Mutating a minibinder against carbon monoxide dehydrogenase

The target was a carbon monoxide dehydrogenase sequence from an unclassified Candidatus Rokubacteria organism, possibly a single domain of the protein.

Target sequence: MARAARGRARGRGRRGRGAPAASVITLARTIDLPRSPDDAWAALWDVPAVARCLPGCQAVEEVEPRRRYRATVKDRVGPFAVTIPLDVGVDASDAERALHVQATGRDSVLGSPVRMTLTARLTPGDGASSRLTLDGRAEVGGKLAALGQAVIHRKTRDILEAFARNLGRMFGAAG

Starting binder, a helical protein of 68 residues: SLEEEIKEIFRENIFVAELFEKIGTSREEFFSFLKEVVEEEPDLSPEERKEKFKEIFDIAKEKLKSKD

Backbone model:
């Protein structure tokens, strides 16, 4: 055997010092859309419709067209209701049909910080279709992250997968 | 056992029925959540599991206090 040191913090003894307690989750997803790249790009700017694809998202407020929004996500993590007001920033390249979205906020109960980024790119698919590539990252800190990193990871993955399914359904994709 | 550890934490937190009602959960749902949390982290020691359970109960108490 093996080490008898399993009950000790044998990794880095100083890991907690200076290290954030944030939980980092990444997800990549590709969706085939039965829309041309131009049509899909135009439809992505229907922000209320796109926001409805995100589970728990309440009405989204436009602060600056195509650049800044506010939204609130209400959901559950296990037995806990969670409400997270989000400030959302968008950087877009029409030439590349690409979006970089940043959302930041804190859950309303514990003040746990939440930071999310999403990169979305549209490329031509077969025929008149398009392919939407999503690369997401979420960081959850504070007490919420420390109690359920695996649970938060699963929840975030489920949300992103549901978003992708709902978005595809909105554009008429199979699935 | 894990089930006995969870039952001990419930006993250490008085008024759990009122707490669960006010945050909108059941004893069974909360119990299952605690199991899920530690089953997803199988390397936790019994002491680490107890600390995790305390943190989760603290979250529940914060929800009660905030009325959210």
């Amino acid at each position: 055997m093996a080490r008898a040191a399993r009950g000790r913090a044998r990794g880095r003894g100083r890991r907690g010092r200076g290290a954030p307690a944030a939980s980092v989750i990444t997800l990549a997803r590709t969706i085939d859309l039965p829309r041309s790249p131009d049509d899909a790009w135009a439809a992505l700017w229907d922000v209320p419709a796109v926001a409805r694809c995100l589970p728990g998202c309440q009405a989204v407020e436009e602060v600056e067209p195509r650049r800044r929004y506010r939204a609130t996500v209400k959901d559950r993590v296990g037995p806990f209701a969670v409400t997270i007001p989000l400030d959302v920033g968008v950087d877009a390249s029409d030439a590349e049909r690409a979006l970089h979205v940043q959302a930041t906020g804190r859950d309303s109960v514990l003040g746990s910080p939440v930071r999310m980024t999403l990169t979305a790119r549209l490329t031509p698919g077969d025929g008149a279709s398009s392919r939407l590539t999503l690369d997401g990252r979420a960081e959850v800190g504070g007490k919420l992250a420390a109690l359920g990193q695996a649970v938060i990871h699963r929840k975030t993955r489920d949300i992103l997968e549901a978003f992708a399914r709902n978005l595809g359904r909105m554009f008429g994709a199979a699935g | 056992s894990l089930e006995e550890e969870i039952k001990e934490i419930f006993r250490e937190n008085i008024f759990v029925a009122e707490l669960f009602e006010k945050i909108g959960t059941s004893r069974e749902e909360f119990f299952s959540f605690l199991k899920e949390v530690v089953e997803e982290e199988p390397d936790l020691s019994p002491e680490e599991r107890k600390e995790k359970f305390k943190e989760i109960f603290d979250i529940a108490k914060e929800k009660l206090k905030s009325k959210d």

The site on the target comprised a strand and loop stretch from Arg76 to Val82, a loop bearing Val109 and Leu110, and a largely helical stretch from Lys143 to Arg154. All structures and binding effects here were computed rather than measured, so they could be mistaken. Each candidate was made from the running best, initially the starting design, and compared with it.

The first candidate, p.Glu36Arg + p.Ile59Met, was predicted to bind less strongly than the running best. In the binder's third helix, Glu36 had formed a salt bridge with target Arg154, which the like-charged arginine only grazed. In the fourth helix, Met59 kept isoleucine's contacts with target Phe80, Leu110 and Leu147 and added Lys143. Charge reversal seemed the likelier culprit, though neither mutation was tested alone.

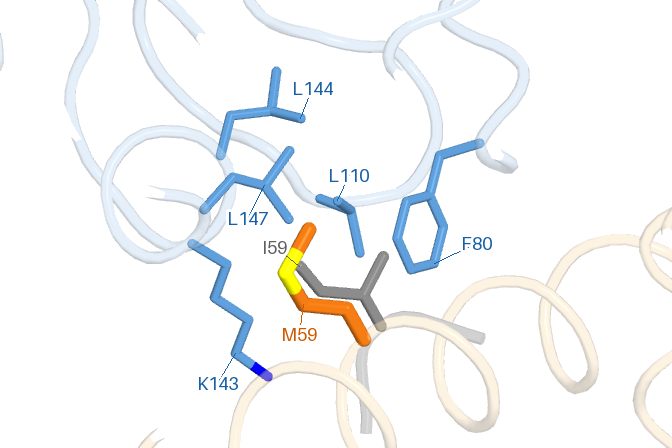
p.Ile59Met beside target Phe80, Leu110, Lys143 and Leu147, with the old side chain gray, the new one orange and target residues blue. Each close-up shows one of several predicted models, with close polar atoms joined by dashes; a bond that most other predictions lack is treated as absent in the text.

For predicted binding, p.Glu29Gln + p.Glu40His was about neutral. Both mutations removed acids from the third helix. Gln29 gave up the salt bridge to target Arg76 and the contact with Pro79, while His40 stayed against target Ala150 without bridging to Arg154. Those two salt bridges therefore appeared dispensable.

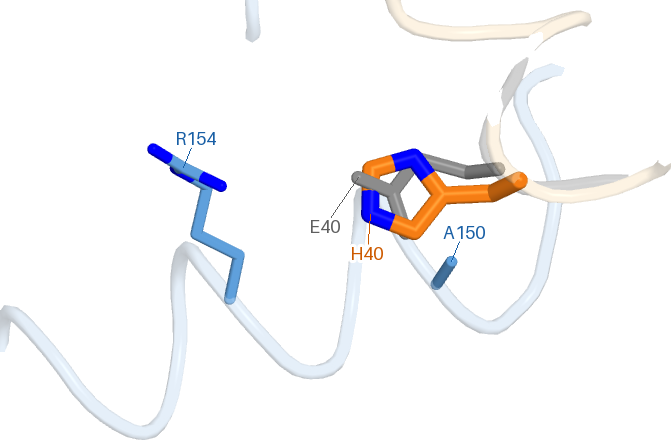
p.Glu40His with target Ala150 and Arg154.

With p.Phe33Leu, the modelled binder held the target less firmly. From the third helix, Phe33 had rested on target Gly78, Pro79 and Val151. Leucine met Pro79, Phe80 and Leu147 instead, and binder Glu40 left target Arg154 for Gly148 and Gln149. A smaller, branched side chain probably filled this space less well than a flat ring.

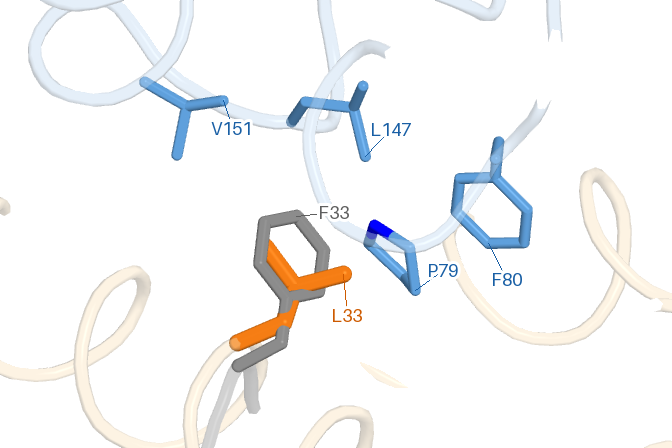
p.Phe33Leu with target Pro79, Phe80, Leu147 and Val151, the old binder laid onto the new pose.

Next came p.Glu55Leu, and the computed verdict was neutral. Glu55, in the fourth helix, had only brushed target Ala146, whereas leucine settled against it. An alanine offers little surface to bury, which may be why the closer contact brought no clear gain.

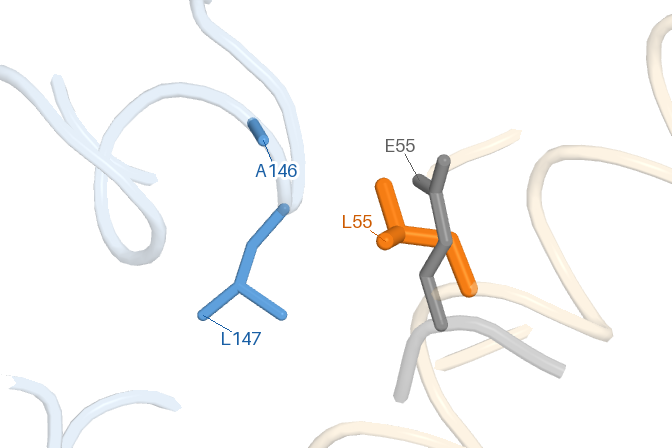
p.Glu55Leu with target Ala146 and Leu147.

After p.Glu36Asp + p.Ala60Ser, predicted binding was reduced. The candidate could not be placed reliably on the target, leaving only the old contacts to reason from. Aspartate might have been too short to reach target Arg154, or serine too polar where Ala60, in the fourth helix, had lain against target Phe80.

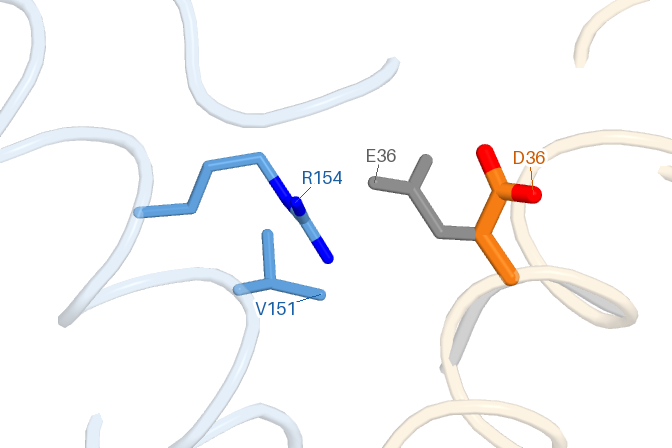
p.Glu36Asp with target Val151 and Arg154, the variant laid onto the earlier design's pose.

The p.Phe33Gln candidate was predicted to bind far less strongly than the running best. No dependable arrangement of the complex emerged. A flexible, polar amide was presumably a poor substitute for the ring on the nonpolar surface of target Gly78, Pro79 and Val151.

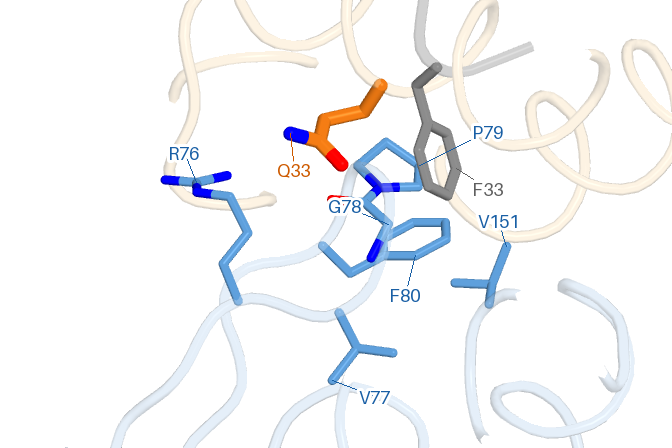
p.Phe33Gln with target Gly78, Pro79, Phe80 and Val151.

In the calculations, p.Ile23Leu + p.Phe30Tyr was detrimental. Ile23, in the binder's second helix, had touched target Phe80, and Phe30, in the third, both Pro79 and Phe80. Neither replacement kept a consistent contact, and binder Glu29 also slipped off target Pro79. Either altered branching or the added hydroxyl could have upset a close fit.

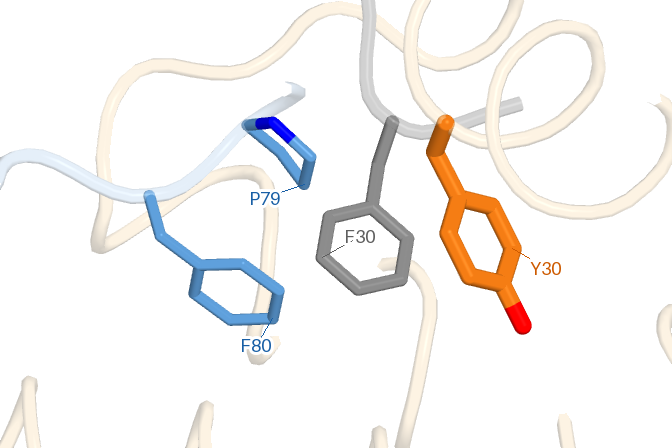
p.Phe30Tyr with target Pro79 and Phe80.

With p.Val37Ile + p.Lys63Tyr, the binder was expected to hold the target about as firmly. Position 37, in the third helix, skimmed target Leu147 and Val151 before and after. In the fourth helix, Lys63 had touched target Val109 and hydrogen-bonded to the Ala81 backbone. Tyrosine kept both interactions and added packing against Phe80, Ala81 and Leu110, so the contacts did not explain the lack of gain.

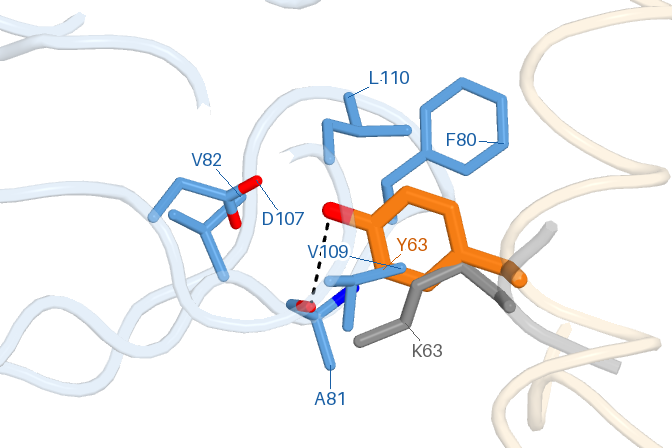
p.Lys63Tyr with target Phe80, Ala81, Val109 and Leu110.

For p.Phe33Trp + p.Lys52Ile, the computed verdict was a large loss. The binder's position on the target became uncertain. Tryptophan may have been too bulky between target Pro79 and Val151, while isoleucine lacked the amino group with which Lys52, in the fourth helix, could hydrogen-bond to the backbone of target Ala146. The two effects could not be separated.

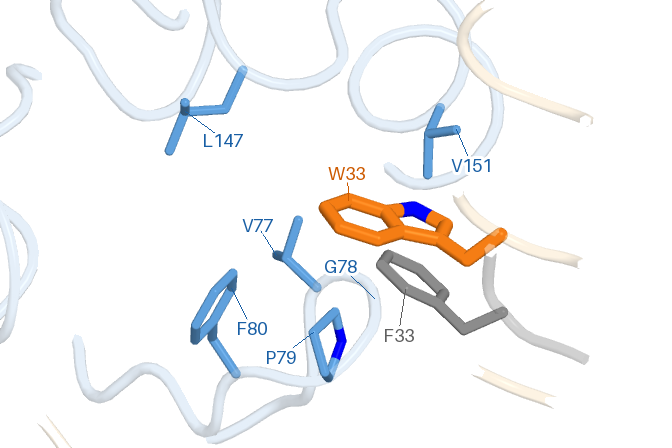
p.Phe33Trp with target Gly78, Pro79, Leu147 and Val151.

After p.Lys63Phe, predicted binding improved, and this candidate became the running best. Phenylalanine gave up the hydrogen bond to target Ala81 but lay against Phe80 and Leu110 as well as Val109. This hydrophobic patch apparently suited a nonpolar ring better than a charged chain. The earlier tyrosine might have been held back by its hydroxyl or by the accompanying mutation.

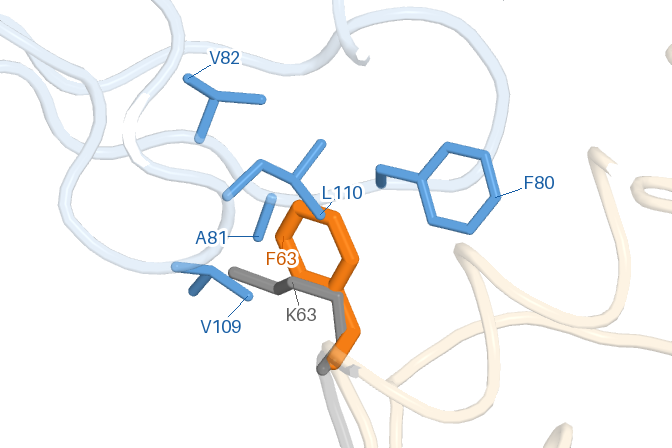
p.Lys63Phe with target Phe80, Ala81, Val82, Val109 and Leu110.

The p.Phe63Met candidate was predicted to bind less strongly than the running best. Methionine reached the same target residues, Phe80, Val109 and Leu110, so the partners alone did not account for the loss. A rigid ring may have covered them better than a flexible chain, and Phe63 stayed.

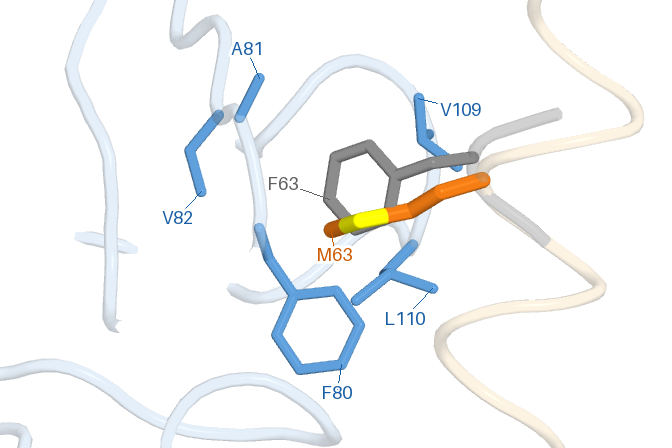
p.Phe63Met with target Phe80, Val109 and Leu110.

For modelled binding, p.Phe33Tyr was roughly neutral. Tyrosine kept the ring's contacts with target Gly78, Pro79 and Val151, added Phe80, and exchanged packing on Leu147 for a hydrogen bond to its backbone. Meanwhile, binder Ile56 and Ile59 lost target Phe80, and binder Glu40 lost its salt bridge. Gains and losses may have cancelled.

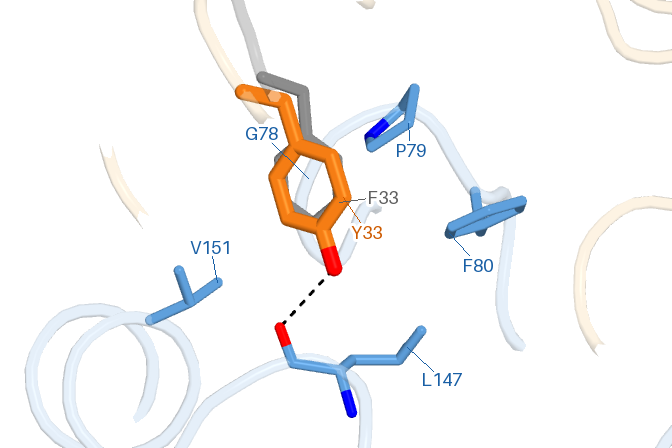
p.Phe33Tyr with target Gly78, Pro79, Phe80, Leu147 and Val151.

With p.Glu62Ile, the modelled binder held the target about as firmly. This fourth-helix position still touched target Leu110 and now also met Lys143. As at position 55, replacing an acid with a hydrophobic side chain added contact without a clear benefit.

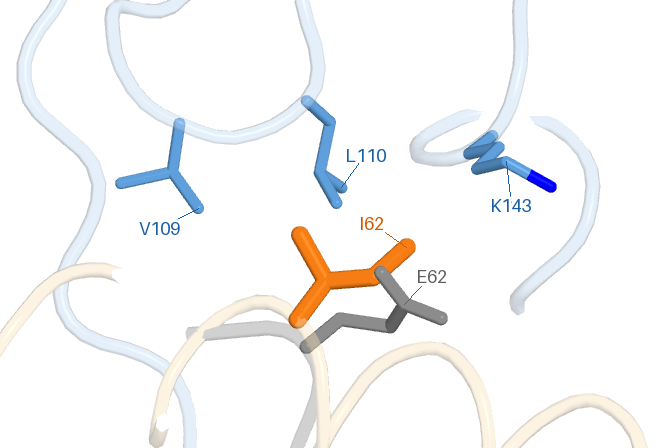
p.Glu62Ile with target Val109, Leu110 and Lys143.

Then came p.Ile23Met + p.Glu29Lys, and the predicted verdict was a loss. Met23 kept target Phe80 and gained Pro79 and a backbone hydrogen bond to Arg76, while binder Phe33 also reached Phe80. Lys29, however, lost hold of target Arg76 and Pro79. Since neutral glutamine had been tolerated there, repulsion from Arg76 was plausible, although methionine could have contributed.

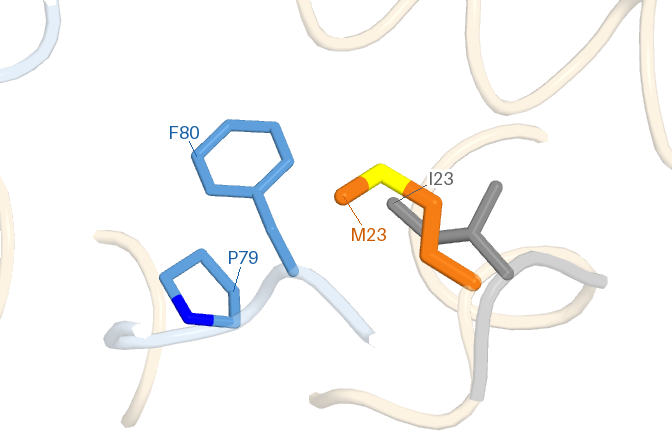
p.Ile23Met with target Pro79 and Phe80.

After p.Phe33Leu + p.Glu40Val, computed binding was greatly reduced. Leu33 touched target Pro79 and Phe80 but lost Gly78, Leu147 and Val151. Val40 remained on target Ala150 without the bridge to Arg154. Leucine had already been unfavorable alone, and valine, which suits helices poorly, may have compounded the damage.

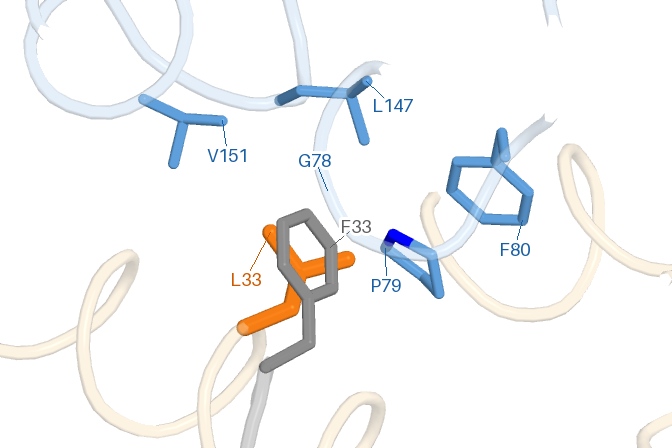
p.Phe33Leu with target Gly78, Pro79, Phe80, Leu147 and Val151.

The p.Ser26Thr + p.Glu40Gly candidate was predicted to bind more strongly and became the running best. Position 26, in a binder loop, made no lasting target contact with either side chain. Gly40 lost the bridge to target Arg154 and scarcely met Ala150. Binder Glu29 also lost its bridge to target Arg76, and binder Ile59 its contact with target Leu147. The contacts did not explain the gain, and neither mutation could be credited alone.

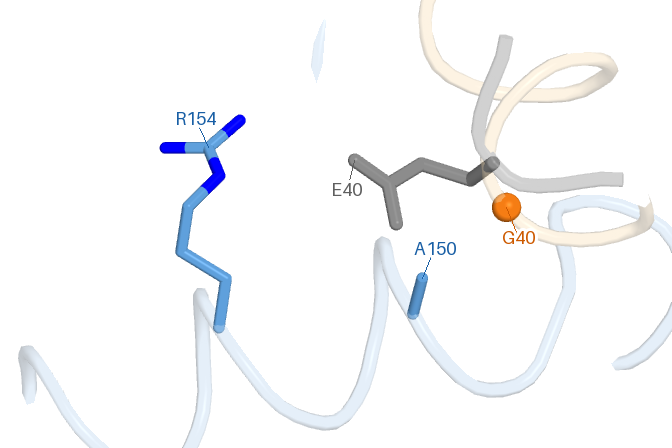
p.Glu40Gly with target Ala150 and Arg154.

For predicted binding, p.Glu41Met + p.Leu64Ala was beneficial, and both mutations were kept. In the loop after the third helix, Glu41 had grazed target Gly148, and methionine lightly touched Ala146 and Leu147 as well. Position 64, in the fourth helix, had no regular target contact before or after. Removing a charge beside nonpolar surface may have helped, but the contacts were too faint to settle the matter.

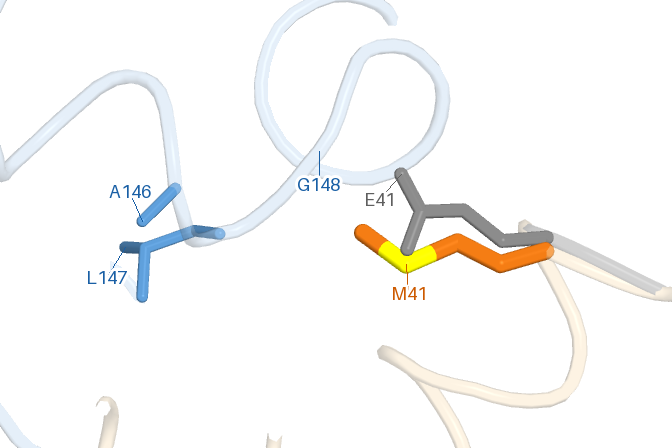
p.Glu41Met with target Ala146, Leu147 and Gly148.

The overall best carried p.Ser26Thr + p.Glu40Gly + p.Glu41Met + p.Lys63Phe + p.Leu64Ala. It was predicted to bind far more strongly than the starting design, with a confidently modelled interface.

Final binder sequence: SLEEEIKEIFRENIFVAELFEKIGTTREEFFSFLKEVVEGMPDLSPEERKEKFKEIFDIAKEFAKSKD

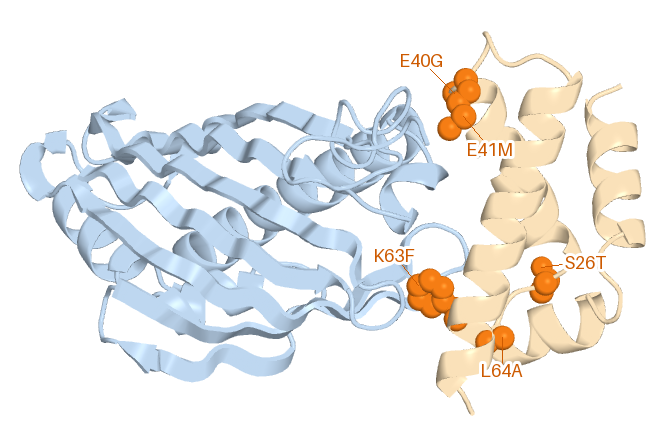
The whole final complex, with the target pale blue, the binder pale orange and side chains that differ from the start as orange spheres.

The predictions favored a nonpolar cradle around target Pro79 and Phe80, built from binder Ile23, Phe30, Phe33, Ile56, Ile59, Ala60 and Phe63. Position 33 did best with phenylalanine or tyrosine. Leucine and glutamine were unfavorable there, as was tryptophan in a paired change. Position 63 favored phenylalanine over lysine or methionine against target Phe80, Val109 and Leu110. Paired changes involving positions 23, 30, 59 and 60 fared worse, which argued for caution around this core.

Around it, the predictions supported keeping binder Glu36 opposite target Arg154 and Lys52 near the backbone of target Ala146, although both were only changed in pairs. Position 40 needed no acid, and the favored design combined glycine there with methionine at 41. Extra hydrophobicity at 55 or 62 brought no clear advantage. The changes to avoid, on these predictions, were positive charges at 29 or 36, facing the target's arginines, and the loss of a well-fitting ring at 33 or 63.